The target is a hemerythrin domain-containing protein from Bacteroidota.

Target sequence: MKKKIHIDDLHFEHVAWKNELAYQRDELKSFEHRLEEVAPRYTDKEVLKKVEHFQNQFIRHFEVLDILDHDINVHEDELSSFAKEHPVAVDHVQFHDHKDVREKVETQREIYQELKDEFLRFLTETM

Starting nanobody, numbered sequentially along the chain: QVKLEESGGGSVQTGGSLRLTCAASGRTHIIATMGWFRQAPGKEREFVSGILTITGSTGYADSVKGRFTISRDNAKNTVDLQMNSLKPEDTAIYYCAARKDYDDDYDPENFDYWGQGTQVTVSS

Structure prediction before any mutation:
Amino acid sequence: MKKKIHIDDLHFEHVAWKNELAYQRDELKSFEHRLEEVAPRYTDKEVLKKVEHFQNQFIRHFEVLDILDHDINVHEDELSSFAKEHPVAVDHVQFHDHKDVREKVETQREIYQELKDEFLRFLTETM
Amino acid sequence: QVKLEESGGGSVQTGGSLRLTCAASGRTHIIATMGWFRQAPGKEREFVSGILTITGSTGYADSVKGRFTISRDNAKNTVDLQMNSLKPEDTAIYYCAARKDYDDDYDPENFDYWGQGTQVTVSS
């Protein structure tokens, strides 16, 4: 059974994604601060390698979050322009673009959760 | 659990082309980086090309730049390596690999998942 896809449903999901990505960004900033507190306590080479690993991964995640935020904004602008001519239902192009962004957001969610779990374990071992 | 399967290997003459495909299955949403490595007889495994899954950012070994192109199909969870202007020096087993972290140094020791490999042979 298929339902027509309403523009408001896509807008709602876009808002949810932007909120989720903003939350990830805020957590990453907190993790950076925690890492800055841990790093000076150690001279052990293996601990410092892990510090560098996390520093690099935080930078990568900030870059990915910026790209995803941009992708959502671009799709939202296109959807808003489409809605001026077609105020209720989306077409196949708009829905396809939405699914592409959804896949990226879902993938980042999983990759980010793996990093977060790894970092929190590192904190318990070093604090 | 992630499984990687390579296909598209074979034999070609110098100057020929081949296209390798790596299909990922299982928990593919945890894959941040995919890449191709190769190993010729008596040599160490070396980096060929890689791609970050979300950004699409690519990397190439100097020996293949301009001849090989890596691409990803988001819908199919596949990564392809288009190999043009093949030389006898490209003869090797080609391995697909994947990593849960975003990578930019392509050290094989850092990759979490590996395929079985596919033979590429380039004759004179």
């Amino acid at each position: 059974m298929k339902k027509k896809i309403h523009i408001d449903d896509l807008h709602f999901e876009h808002v949810a994604w932007k909120n989720e990505l903003a939350y990830q960004r805020d957590e990453l900033k907190s993790f950076e601060h925690r890492l800055e507190e841990v790093a000076p306590r150690y001279t052990d080479k293996e601990v410092l390698k892990k510090v560098e690993h996390f520093q690099n991964q935080f930078i990568r995640h900030f870059e990915v979050l910026d790209i995803l935020d941009h992708d959502i904004n671009v799709h939202e602008d296109e959807l808003s322009s489409f809605a001026k001519e077609h105020p209720v239902a989306v077409d196949h192009v708009q829905f396809h673009d939405h699914k592409d962004v959804r896949e990226k957001v879902e993938t980042q969610r999983e990759i980010y959760q793996e990093l977060k779990d790894e970092f929190l374990r590192f904190l318990t071992e070093t604090m | 659990q992630v499984k990687l399967e390579e296909s598209g290997g074979g034999s070609v003459q110098t100057g020929g082309s081949l296209r390798l495909t790596c299909a990922a299955s299982g928990r593919t949403h945890i894959i941040a980086t995919m890449g191709w490595f190769r190993q010729a007889p008596g040599k160490e495994r070396e980096f060929v090309s890689g791609i970050l899954t979300i950004t699409g950012s690519t990397g190439y070994a100097d020996s293949v730049k301009g001849r090989f192109t890596i691409s990803r199909d988001n819908a199919k969870n596949t990564v392809d390596l288009q190999m043009n202007s093949l030389k006898p020096e490209d003869t090797a087993i080609y391995y697909c690999a994947a990593r849960k972290d975003y990578d930019d140094d392509y050290d094989p020791e850092n990759f979490d998942y590996w395929g079985q490999g596919t033979q590429v042979t380039v004759s004179s």

All structures and binding effects described here are inferred by computation, not observed in experiments.

## Variant 1: positions 32 and 55

Changing the nanobody's A to L at position 32 and T to M at position 55 is expected to reduce affinity sharply. In the starting design, our incumbent, A32 in CDR1 rests against target I111 and T55 in CDR2 against target I67. The variant has no reliable bound pose. Both replacements are larger, so crowding is plausible at either site.

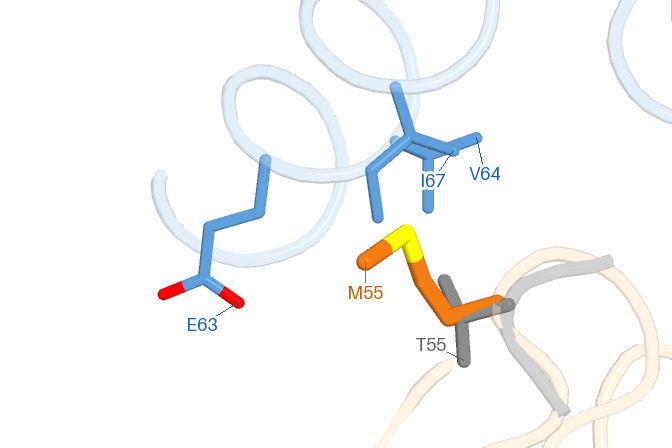
T to M at position 55, overlaid on the incumbent's pose near target E63, V64 and I67, with the old side chain gray, the new one orange and target residues blue. Here and below, any dashes link polar atoms that lie close in one sampled model; the text counts only contacts that most of the models share.

## Variant 2: positions 29 and 102

H to G at position 29, with Y to L at position 102, is predicted to be deleterious. H29 lies against target E110, which glycine only grazes. In CDR3, Y102 packs against target R60, H61, V64 and I111 and hydrogen-bonds to Q108. Leucine keeps the backbone hydrogen bond to target Q57 but gives up R60, V64 and Q108. Either loss could account for the result.

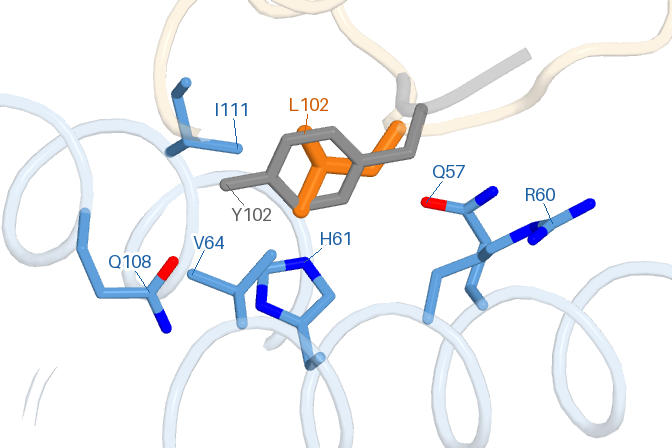
Y to L at position 102, with target Q57, R60, H61, V64, Q108 and I111.

## Variant 3: positions 55, 99 and 102

Three substitutions, T to S at position 55, R to E at position 99 and Y to L at position 102, are computed to be strongly unfavorable. No dependable pose emerges. Serine lacks a methyl group that may help T55 meet target I67, and leucine again removes the ring at 102. R99 only brushes target H53, so its charge reversal is hard to interpret.

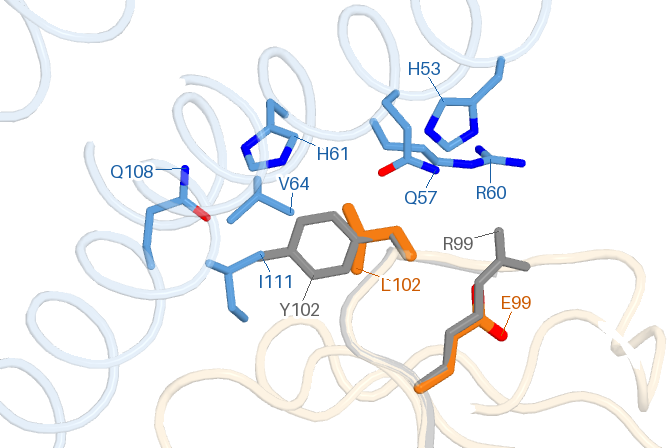
Y to L at position 102 and R to E at position 99, overlaid on the incumbent's pose near target H53, R60 and Q108.

## Variant 4: positions 30 and 53

I to V at position 30 and T to V at position 53 are together predicted to be neutral. Residue 30 still skims target I111 and E114, while the binder's residue 53 loses its faint contact with target T107 and I111. Conservative changes at such marginal contacts appear to cost little, and the incumbent stays.

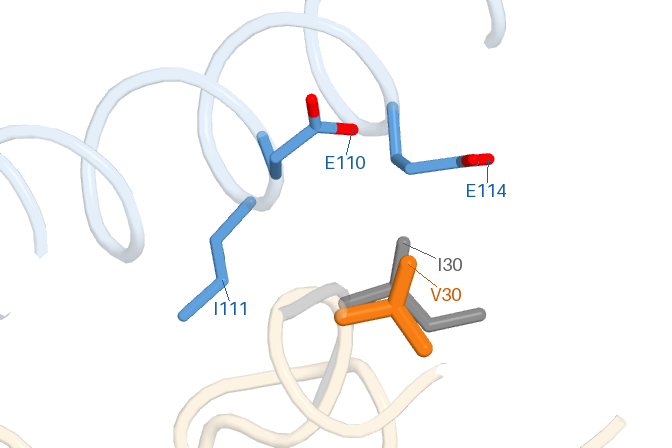
I to V at position 30, with target E110, I111 and E114.

## Variant 5: positions 31 and 101

With I to T at position 31 and D to Y at position 101, affinity is expected to stay about the same. D101 touches target Q57 but puts a negative charge near E118. Tyrosine removes that charge, packs against target H53, Q57 and E118, and hydrogen-bonds to E118, which also gains a salt bridge from binder K100. T31 loses isoleucine's light contact with target T107 and I111. The effects may cancel, but the added contacts earn no net gain, and neither substitution is kept.

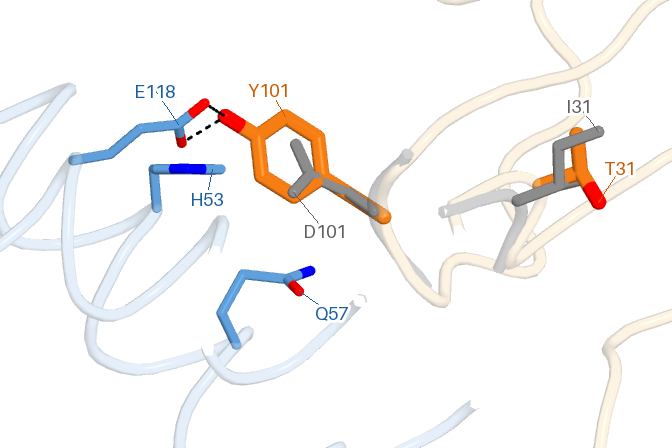
D to Y at position 101 and I to T at position 31, with target H53, Q57 and E118.

## Variant 6: positions 54 and 102

Substituting I to W at position 54 and Y to H at position 102 is predicted to be highly deleterious. I54 in CDR2 fits against target V64, L68, T107 and Q108. Tryptophan may be too bulky there, while histidine offers less reach than Y102. The model cannot place this variant with confidence.

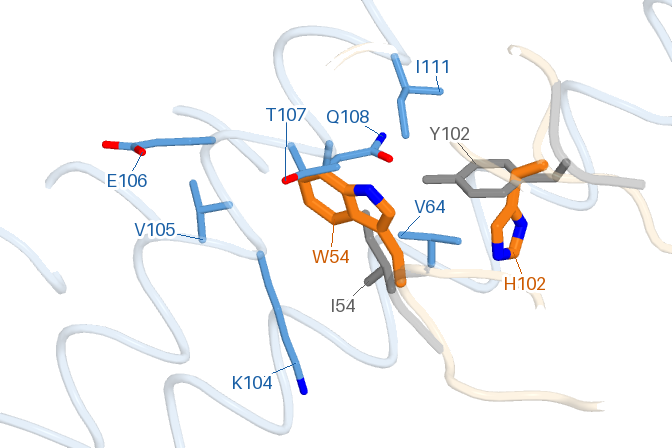
I to W at position 54 and Y to H at position 102, overlaid on the incumbent's pose near target V64, T107, Q108 and I111.

## Variant 7: positions 30 and 101

The pairing of I to F at position 30 with D to W at position 101 is computed to be unfavorable. F30 packs against target E110. W101 covers target H53, Q57 and E118 as tyrosine does, but makes no hydrogen bond to E118. Packing increases at both sites, so the contacts do not explain the decline.

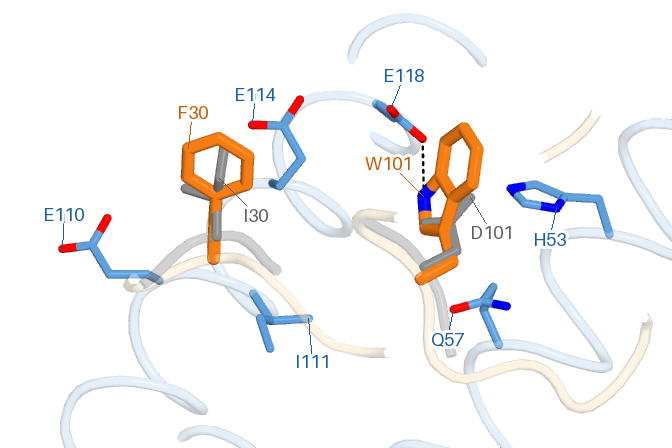
D to W at position 101 and I to F at position 30, with target H53, Q57, E110 and E118.

## Variant 8: positions 30 and 104

I to L at position 30, alongside D to N at position 104, is expected to reduce affinity greatly. Binder D104 forms a salt bridge with target R60, which uncharged asparagine cannot reproduce, and no convincing pose remains. Since I30 is peripheral, the missing charge is the likelier cause, though it is not tested alone.

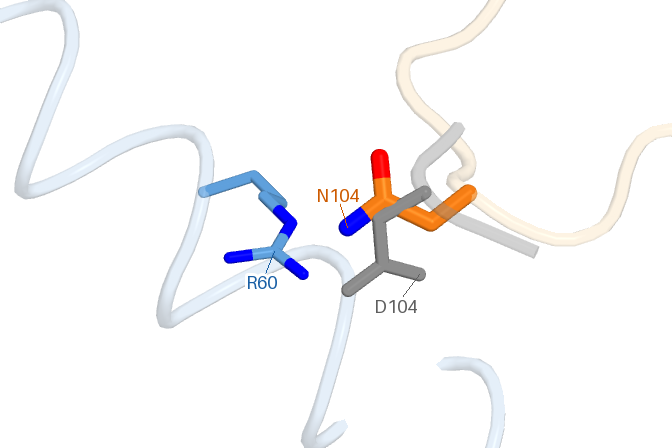
D to N at position 104, with target R60.

## Variant 9: positions 53, 54 and 102

Combining T to H at position 53, I to D at position 54 and Y to E at position 102 is computed to be very unfavorable. The pose becomes uncertain. Residue 53 contributes little contact, but I54 and Y102 cover nonpolar target residues, including V64. Burying carboxylates there would probably mean shedding water with little compensation.

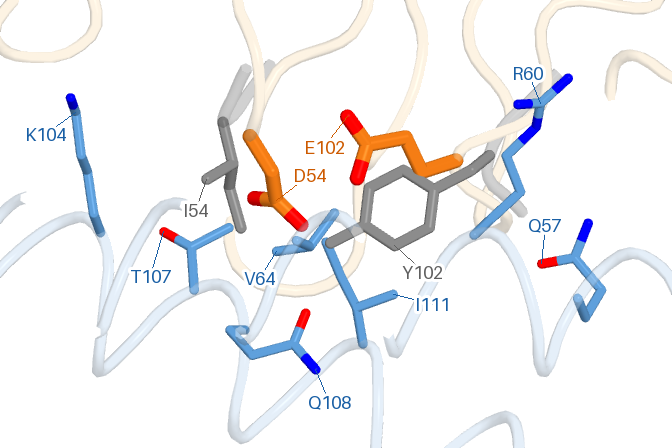
I to D at position 54 and Y to E at position 102, overlaid on the incumbent's pose near target R60, V64, Q108 and I111.

## Variant 10: positions 27 and 102

For R to Y at position 27 with Y to D at position 102, the prediction is strongly deleterious. Tyrosine cannot replace the salt bridge from binder R27 to target E110, and aspartate is too short and polar to mimic the ring at 102. Either could explain the absence of a trustworthy pose.

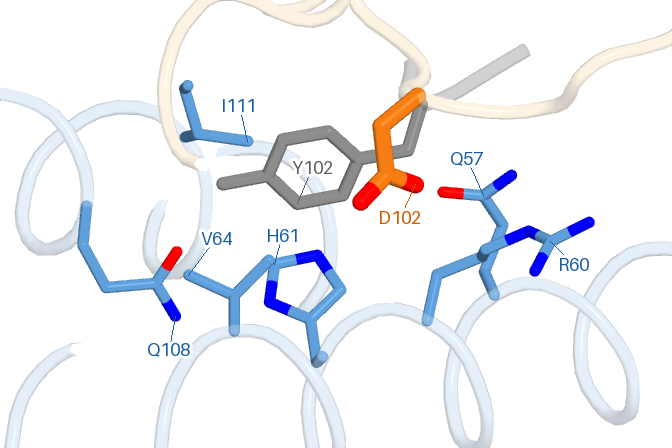
Y to D at position 102, overlaid on the incumbent's pose near target R60, H61, V64, Q108 and I111.

## Variant 11: positions 29, 54 and 101

Together, H to K at position 29, I to V at position 54 and D to Y at position 101 are expected to enhance affinity substantially. K29 keeps histidine's contact with target E110 and adds salt bridges to E103 and E106, so a long, positive side chain seems to suit this acidic stretch. The smaller V54 retains all of isoleucine's partners and also meets target K104. Y101 again packs against target H53, Q57 and E118 and hydrogen-bonds to E118.

Y101 also appears in the neutral variant 5, so its companions probably matter, although the credit cannot be divided. All three substitutions pass into the new incumbent.

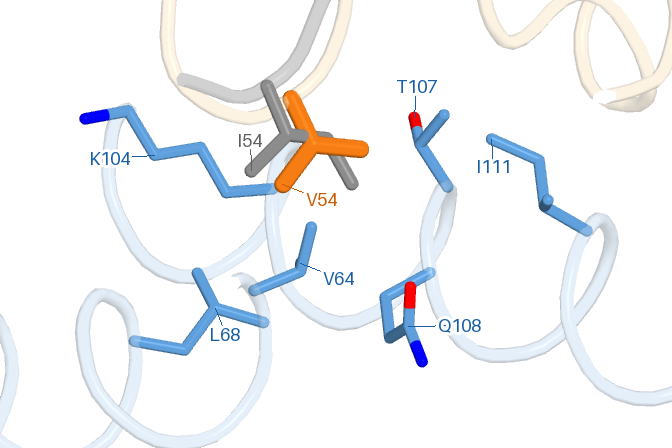
I to V at position 54, with target V64, L68, K104, T107 and Q108.

## Variant 12: positions 31 and 102

Against this incumbent, I to Y at position 31 and Y to L at position 102 are predicted to be severely deleterious. Residue 31 still only grazes target I111. L102 keeps target Q57, R60 and H61 but loses V64, I111 and the hydrogen bond to Q108. Salt bridges from binder K29 to target E106 and from binder K100 to target E114 also disappear, suggesting a disturbance that spreads across the interface.

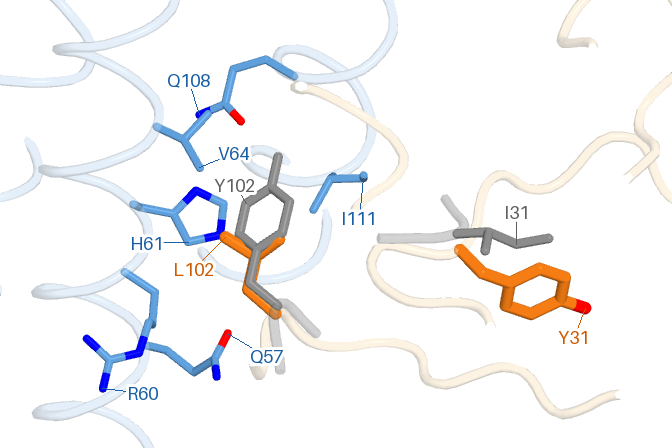
Y to L at position 102 and I to Y at position 31, with target R60, H61, V64, Q108 and I111.

## Variant 13: positions 30, 32 and 104

I to H at position 30, A to I at position 32 and D to N at position 104 are jointly expected to reduce affinity by a wide margin. No credible pose is found. Besides altering I30, which now packs against target E114, the variant repeats two suspect changes: added bulk facing target I111 and loss of the charge paired with target R60.

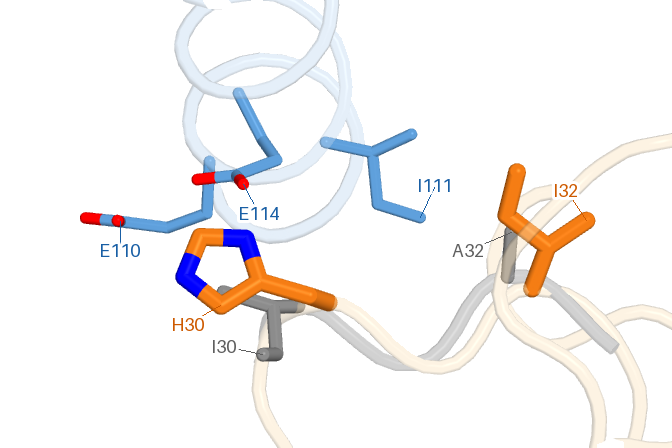
I to H at position 30 and A to I at position 32, with target E110, I111 and E114.

## Variant 14: positions 29, 102 and 104

The set of K to R at position 29, Y to H at position 102 and D to E at position 104 is computed to be unfavorable. R29 preserves the salt bridges to target E103 and E106, and binder R27 regains one to E110. H102 keeps both hydrogen bonds but no longer packs against target R60, and E104 makes no lasting contact. Losing R60 from both sides may outweigh the gain, and the right charge at 104 seems insufficient without the right geometry.

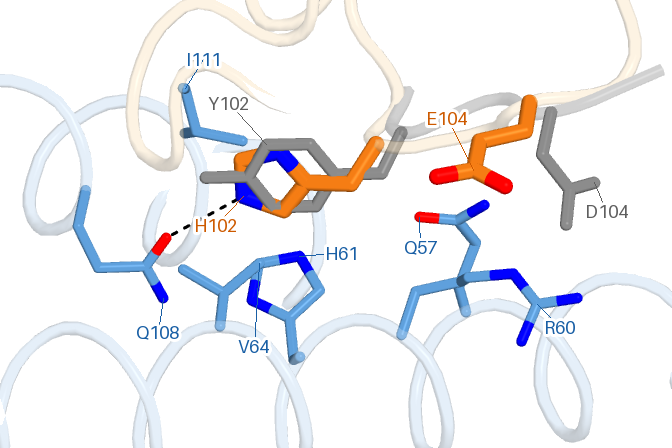
Y to H at position 102 and D to E at position 104, with target Q57, R60, H61 and Q108.

## Variant 15: positions 29, 32 and 101

Introducing K to Y at position 29, A to W at position 32 and Y to T at position 101 is predicted to be markedly deleterious. The binder has no well-defined pose. Y29 cannot form lysine's salt bridges, W32 may crowd target I111, and T101 is probably too short to span target H53, Q57 and E118.

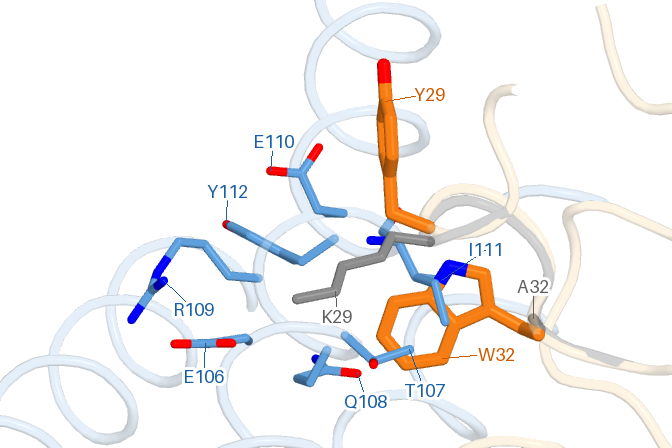
K to Y at position 29 and A to W at position 32, overlaid on the incumbent's pose near target E106, E110 and I111.

## Variant 16: positions 52 and 99

L to N at position 52, with R to Q at position 99, is predicted to be beneficial. Neither original residue holds a steady target contact in the incumbent. N52 just brushes target V64, Q99 stays out of contact, and binder V54 stops packing against target Q108. These contacts do not explain the gain, which might arise within the loops. Both substitutions are kept.

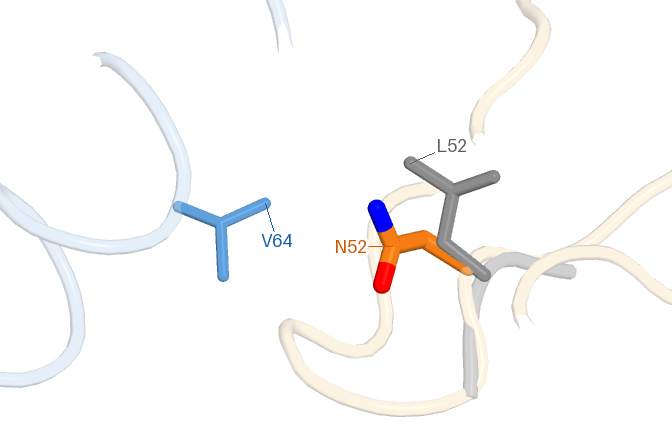
L to N at position 52, with target V64.

## The final design

Variant 16 is the best design overall, with a confidently modelled interface and a predicted affinity far above that of the start. It carries K29, N52, V54, Q99 and Y101.

Final sequence: QVKLEESGGGSVQTGGSLRLTCAASGRTKIIATMGWFRQAPGKEREFVSGINTVTGSTGYADSVKGRFTISRDNAKNTVDLQMNSLKPEDTAIYYCAAQKYYDDDYDPENFDYWGQGTQVTVSS

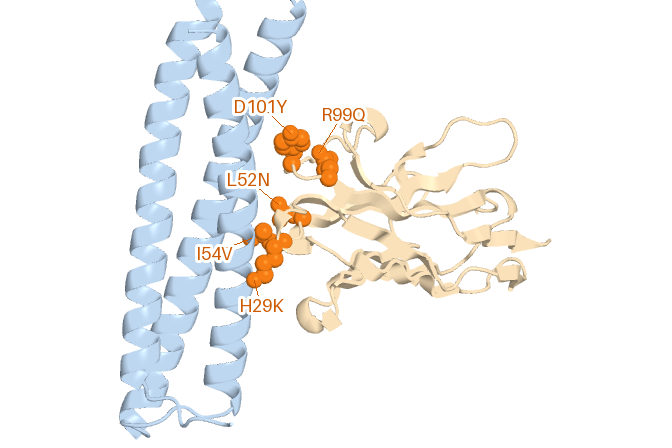
The final complex, with the target pale blue, the binder pale orange and side chains that differ from the start as orange spheres.

## What the target wants from a binder

On this helical surface, the predictions favor tyrosine at binder position 102, covering target R60, H61, V64 and I111 and hydrogen-bonding to Q57 and Q108. Beside it, they favor a short acid at 104 for target R60, and the best design has tyrosine at 101 against target H53, Q57 and E118. Compact side chains suit the nonpolar patch: alanine at 32 for target I111, valine at 54 for V64 and L68, and threonine at 55 for V64 and I67. Positive residues meet the acidic edge, with binder K29 finally pairing with target E106, R27 with E114, and K100 with E114 and E118.

The predictions argue against replacing Y102 or D104, enlarging residue 32, or putting a bulky or acidic side chain at 54. Every variant with one of these changes fares worse, but each also carries other substitutions, so the advice rests on patterns rather than isolated effects.